# Mutating a nanobody against a DUF559 protein

The target is a DUF559 domain-containing protein from Plesiomonas shigelloides.

Target sequence: MLVMSEIEARRLLGGQSAIKAKPTSDAKNKKAQERKLRSEVFAQLVGLPKPVSEYVFHPTRKWRLDFAWPEYRLALEIHGGVYSGGRHTRGAGFTEDREKMNEAALLGWTVIEATAEQVRSGKLRGWVERALQRRRIGG

Starting nanobody, numbered sequentially: QVQLQESGGGLVQAGGSLRLSCAASGSISTFNSITWYRQAPGKQREWVATMSNDGDPFYASSVEGRFTLSRDNAKNTVYLQMNSLKPEDTAVYYCNLWLGLRTYWGQGTQVTVSS

Computed backbone of the complex, before any changes:
């Protein structure tokens, strides 16, 4: 019965108010955007069962799911790659991601995938709520 | 078993304000989350704002700074104050409560923002 609390979601977001403008390297800006995106995900999950971050789901491979509810075999994969030059849409990275997703499916996982734009536009929470409801045994 | 009824929607000019209410048939102090969603015609339902039982709210970036979520536990009512409304805020707004793995929905109230 552990749920994502407002305090915990705020703690994950709390560094924003203390952070001043930093030097503008592309790598630092990308890390900041990824932290902000992750925090936006947590904000949308407030009051729902708390997920585990960076969950290793496979018995022999070190693949990680961005957020997981292992007790429900439910996970989230959040893709910021639309702005990263398409690495995960082409080439070896794309192939590896397909293998990861297939193995998750074969192990009984339901993986919800969302882009940064879909998170920002508010679609993620509704998908997660529907997925959690499907895991609840009636009544 | 808990019934929710939204009200306060209507037609308003861009830049205007509306306050939505969500009245519950039982205590709202026990729910894990109180959430407003909205759904525009032809679009998927989108998250607007959430608060936990004892916490400050979180908002979608599209409404932060303009919308305020609040509650009155004594009246079993949740409010969404919407200021500086824009045509893209036009939607049916839904109130949603979570307890454990149970969720409860209102039937929605229409908000139309004219340009």

All structures and effects on binding described here are computed estimates, and none has been tested experimentally.

## P57W

In the starting design, our initial reference, binder P57 in CDR2 has no steady target contact. With P57W, predicted binding weakens sharply. Tryptophan finds no partner either, and the pose shifts, costing the backbone hydrogen bond between binder W47 and target G122. Proline may help shape this region.

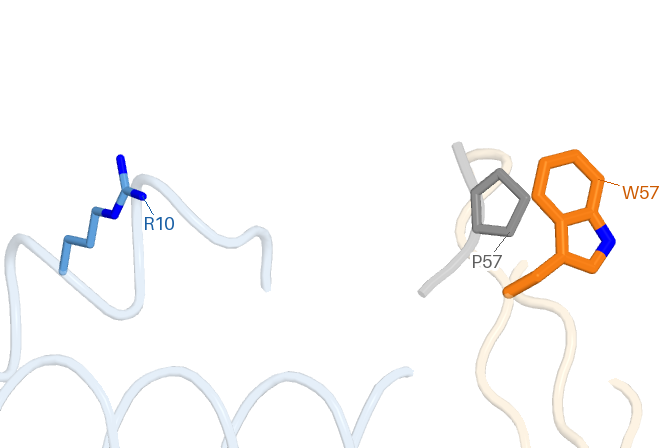
P57W near target R10, with the old side chain gray, the new one orange and target residues blue. Throughout, dashed lines are the polar contacts of just the one model drawn; the text counts only contacts that most of the models share.

## W98S

Binder W98 in CDR3 lies against target L48, E129, L132 and Q133 and hydrogen-bonds to E129. The W98S binder is predicted to be much weaker than the reference. No reliable pose emerges, probably because serine is too small and polar to cover this partly hydrophobic patch.

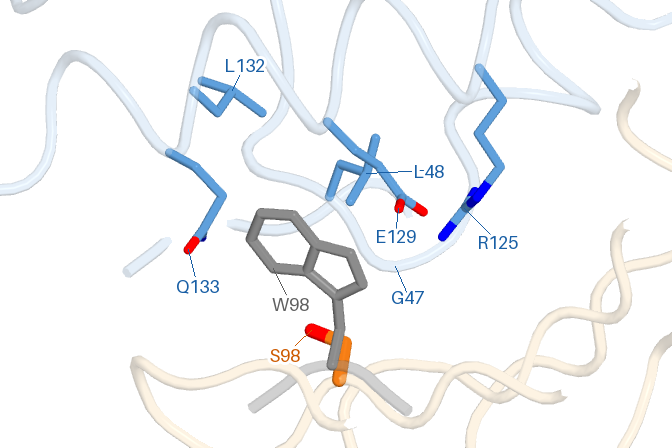
W98S overlaid on the reference pose, with target L48, E129, L132 and Q133.

## G100R

Binder G100 in CDR3 makes no lasting target contact. For the G100R variant, the modeled interface binds better, and it becomes the reference. Arginine makes no lasting contact either, and binder W98 loses its packing against target Q133, so the contacts do not explain the gain.

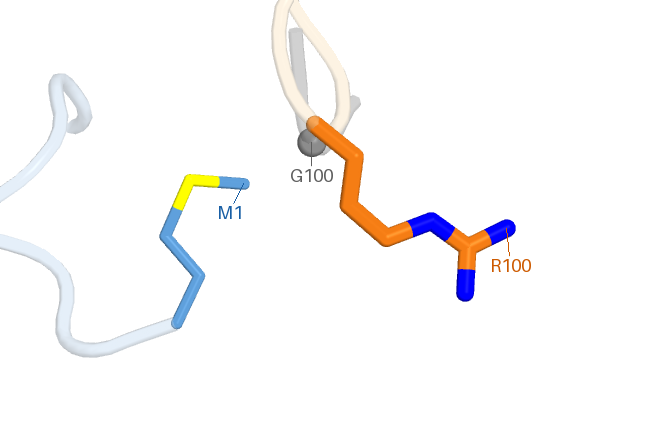
G100R near target M1.

## L101E

Binder L101 in CDR3 rests on target M1, Y72, L132 and R136, while its backbone hydrogen-bonds to Q133 and R136. Should L101E be made, recognition of the target is expected to stay about the same, so the reference stands. Glutamate only grazes target Y72, but binder Y37 gains a hydrogen bond to target R125. That bond, or attraction to nearby target arginines, may offset the lost packing.

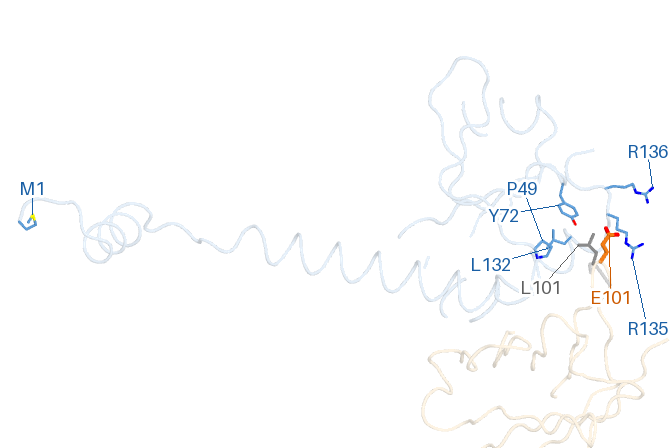
L101E among target M1, Y72, L132, R135 and R136.

## S33R

Binder S33 in CDR1 hydrogen-bonds to target R125. The predicted outcome of S33R is a large loss of affinity. The model cannot place this binder with confidence. A long, positive side chain probably crowds the site and repels R125.

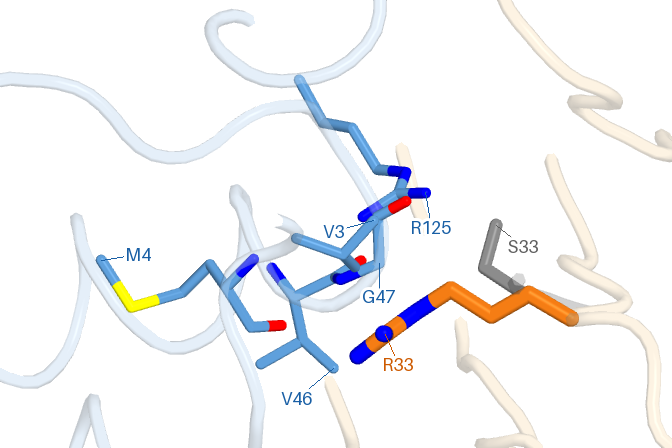
S33R overlaid on the reference pose, with target V46, G47 and R125.

## T35P

Binder T35 in CDR1 lightly brushes target R125 and E129. With T35P, computed binding weakens greatly, and no dependable pose remains. Proline lacks both a hydroxyl and a backbone NH, and may distort the strand that faces these charged residues.

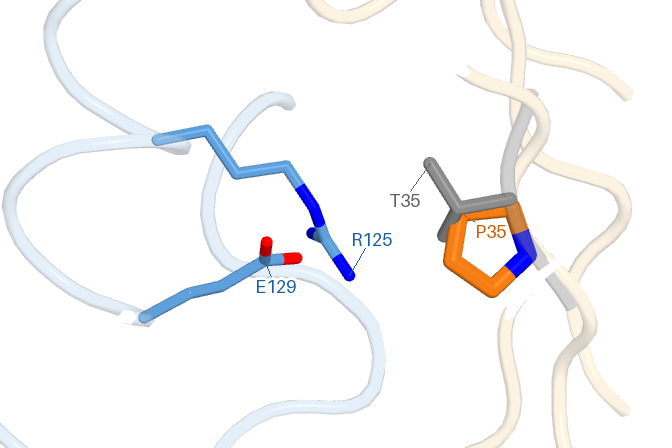
T35P beside target R125 and E129.

## N53K

Binder N53 in CDR2 has no stable target partner. The N53K binder is predicted to be stronger than the reference, so the mutation is carried forward with G100R. Lysine also stays clear of the target, but binder W98 and L101 now reach target P49. Any benefit appears indirect.

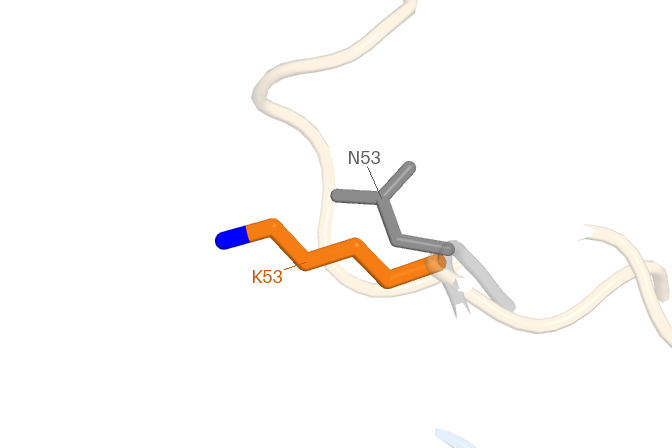
N53K, with no target residue close enough to draw.

## P57D

Binder P57 still has no steady contact. For the P57D variant, the modeled interface binds far worse. Aspartate engages nothing consistently. Binder W98 gains a hydrogen bond to target E129, but binder T50 loses target V46 and binder L101 loses target Y72. That two such different replacements both hurt suggests that proline's backbone constraint matters.

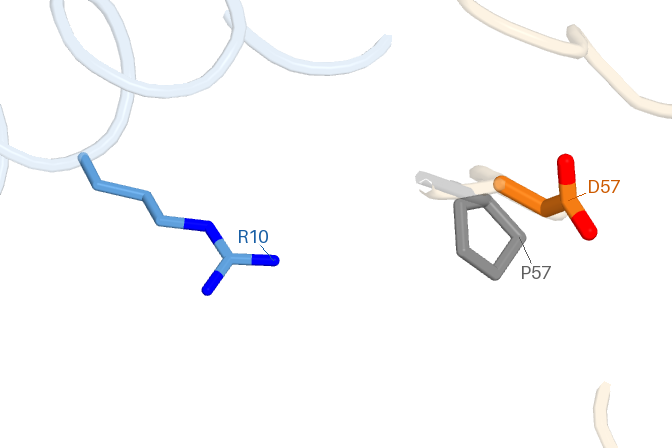
P57D near target R10.

## W98F

Binder W98 now covers target L48, P49, E129, L132 and Q133. Should W98F be made, recognition is predicted to improve, and the reference becomes N53K/W98F/G100R. Phenylalanine keeps all those partners except Q133.

Elsewhere, binder T35 settles against target R125, binder N96 hydrogen-bonds to target E129, and binder T103 packs against E129. Some contacts go, including those of binder N32 with target G47 and binder S33 with target R125. The smaller ring plausibly preserves hydrophobic cover while letting its neighbors approach the target helix.

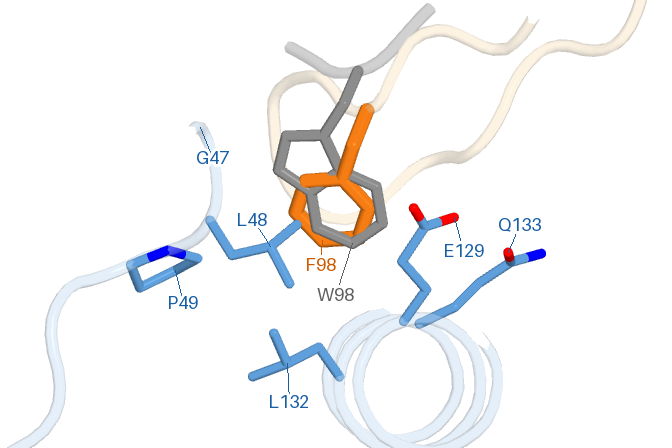
W98F with target L48, P49, E129, L132 and Q133.

## L101G

Binder L101 now sits against target Y72, L132 and R136, with a backbone hydrogen bond to R136. The predicted outcome of L101G is a loss of affinity. Glycine only skims the target, while binder F98 and T103 lose packing against target E129, and binder R102 against target R136. Since glutamate was tolerated earlier, the problem may be glycine's flexibility and lack of any side chain.

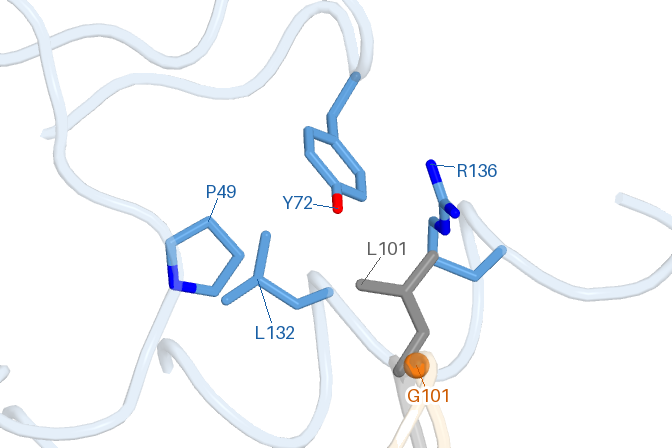
L101G with target P49, Y72, L132 and R136.

## S33T

In this reference, binder S33 only grazes target G47. With S33T, predicted binding holds about steady, and serine is retained. Threonine packs against G47, but binder T35 loses its packing against target R125. The site seems to accept an extra methyl group without profiting from it.

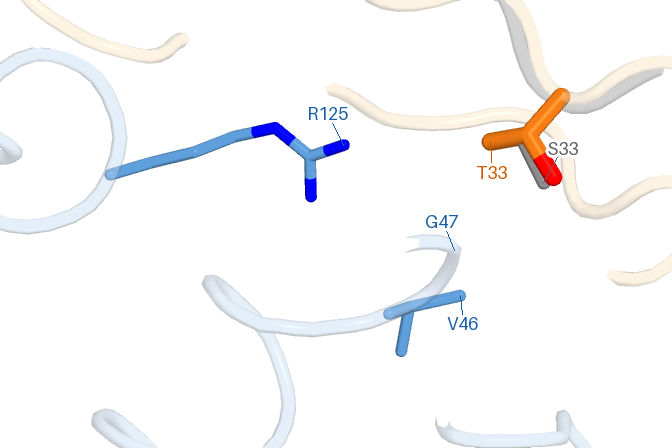
S33T near target V46, G47 and R125.

## D56E

Binder D56 in CDR2 makes no persistent target contact. The D56E binder is predicted to be comparable to the reference and is not adopted. Glutamate keeps the charge and likewise finds no partner, which probably explains why its extra length matters little.

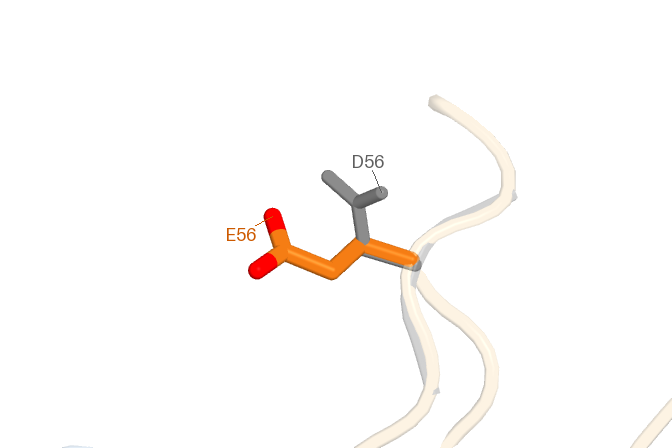
D56E, with no target residue within drawing range.

## T50H

Binder T50 in CDR2 nestles against target V46. For the T50H variant, the modeled interface binds much worse. No convincing pose is found, suggesting that a ring is too bulky where threonine fits.

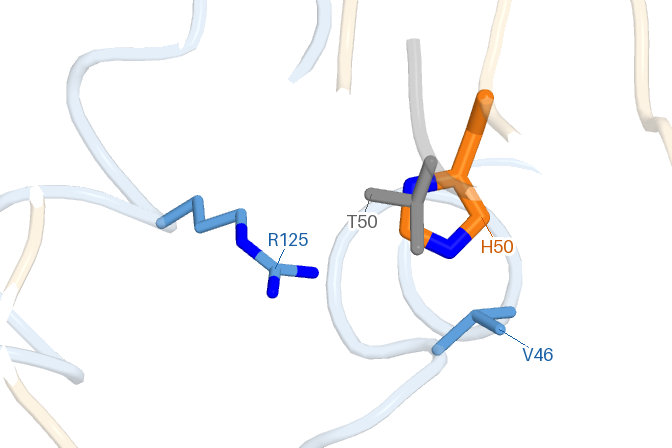
T50H beside target V46 and R125.

## T50E

This mutation gives binder T50, still against target V46, a longer, acidic side chain. Should T50E be made, recognition is expected to deteriorate severely. Again the pose is uncertain. Although target R125 is nearby, a charge beside valine is probably costly, and both replacements point to limited room.

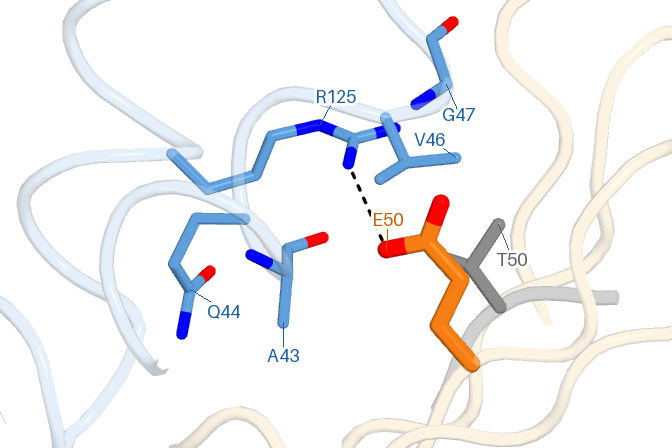
T50E with target A43, Q44, V46, G47 and R125.

## F98I

Binder F98 contacts target L48, P49, E129 and L132. The predicted outcome of F98I is a steep loss of affinity. Isoleucine keeps only L48. Binder N32 and S33 regain their earlier contacts, but binder T35 and Y37 lose packing against target R125, and T35 also loses its hydrogen bond to it. Hydrophobicity alone seems insufficient, as a branched chain cannot span the patch like a flat ring.

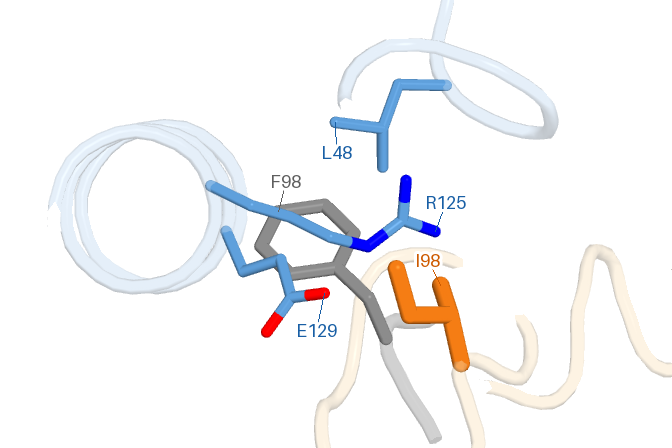
F98I with target L48, R125 and E129.

## F98P

Here proline replaces binder F98 and its ring against target L48, P49, E129 and L132. With F98P, computed binding weakens drastically, and the binder has no well-defined pose. Proline likely leaves the patch uncovered and may also bend CDR3.

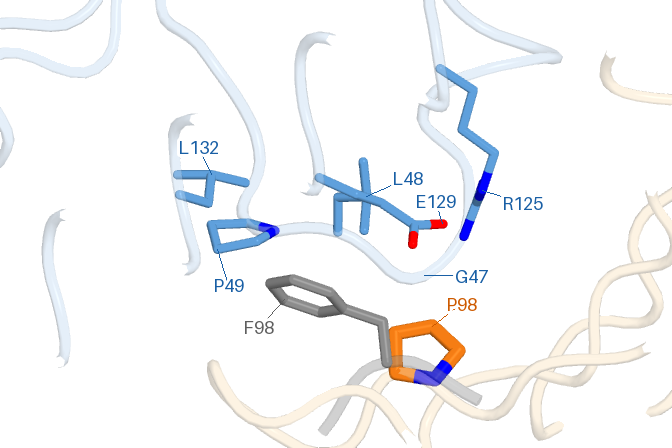
F98P overlaid on the reference pose, with target L48, P49, E129 and L132.

## T35Q

Binder T35 now both packs against and hydrogen-bonds to target R125. The T35Q binder is predicted to be weaker than the reference. Glutamine keeps both interactions, but binder L101 loses target L132 and binder T103 loses its packing against target E129. The longer side chain may nudge CDR3 away.

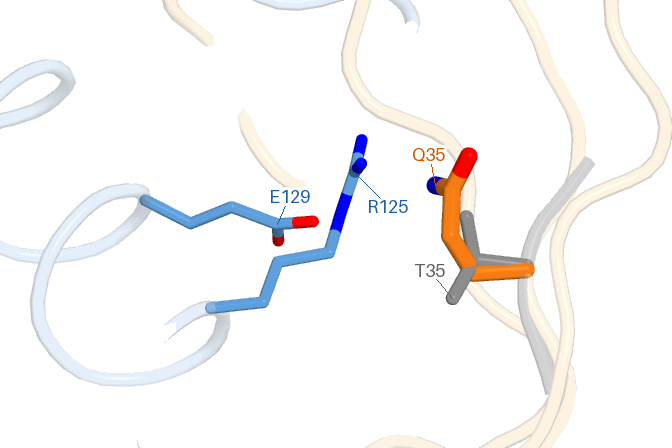
T35Q beside target R125 and E129.

## What the target wants from a binder

The best design is N53K/W98F/G100R, with a confidently modeled interface and predicted binding far better than the starting nanobody's.

Final sequence: QVQLQESGGGLVQAGGSLRLSCAASGSISTFNSITWYRQAPGKQREWVATMSKDGDPFYASSVEGRFTLSRDNAKNTVYLQMNSLKPEDTAVYYCNLFLRLRTYWGQGTQVTVSS

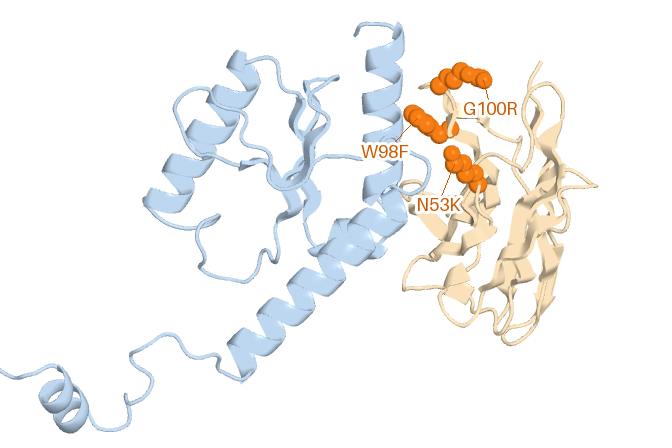
The final complex, with the target pale blue, the binder pale orange and the mutated side chains as orange spheres.

The predictions favor an aromatic ring at binder position 98, covering target L48, P49, E129 and L132. Phenylalanine does better than tryptophan, while serine, isoleucine and proline do far worse. Nearby, binder L101 meets target Y72, L132 and R136, and glutamate appears tolerable there where glycine does not.

They also favor compact residues near target V46, G47 and R125: serine or threonine at binder position 33, and threonine at 35 and 50. Avoid long or bulky side chains at these sites, and proline at 35.

Other contacts hold the modeled interface together but were never varied. Binder Y37 and N96 hydrogen-bond to target E129, and binder T103 to target Q133. In the framework, binder W47 packs against target A43, Q44, G122 and R125 and shares a backbone hydrogen bond with G122. Binder F58 in CDR2 covers target A43 and V46.

Finally, the predictions favor keeping binder P57, K53 and R100. None touches the target steadily, so a contact map alone would miss them.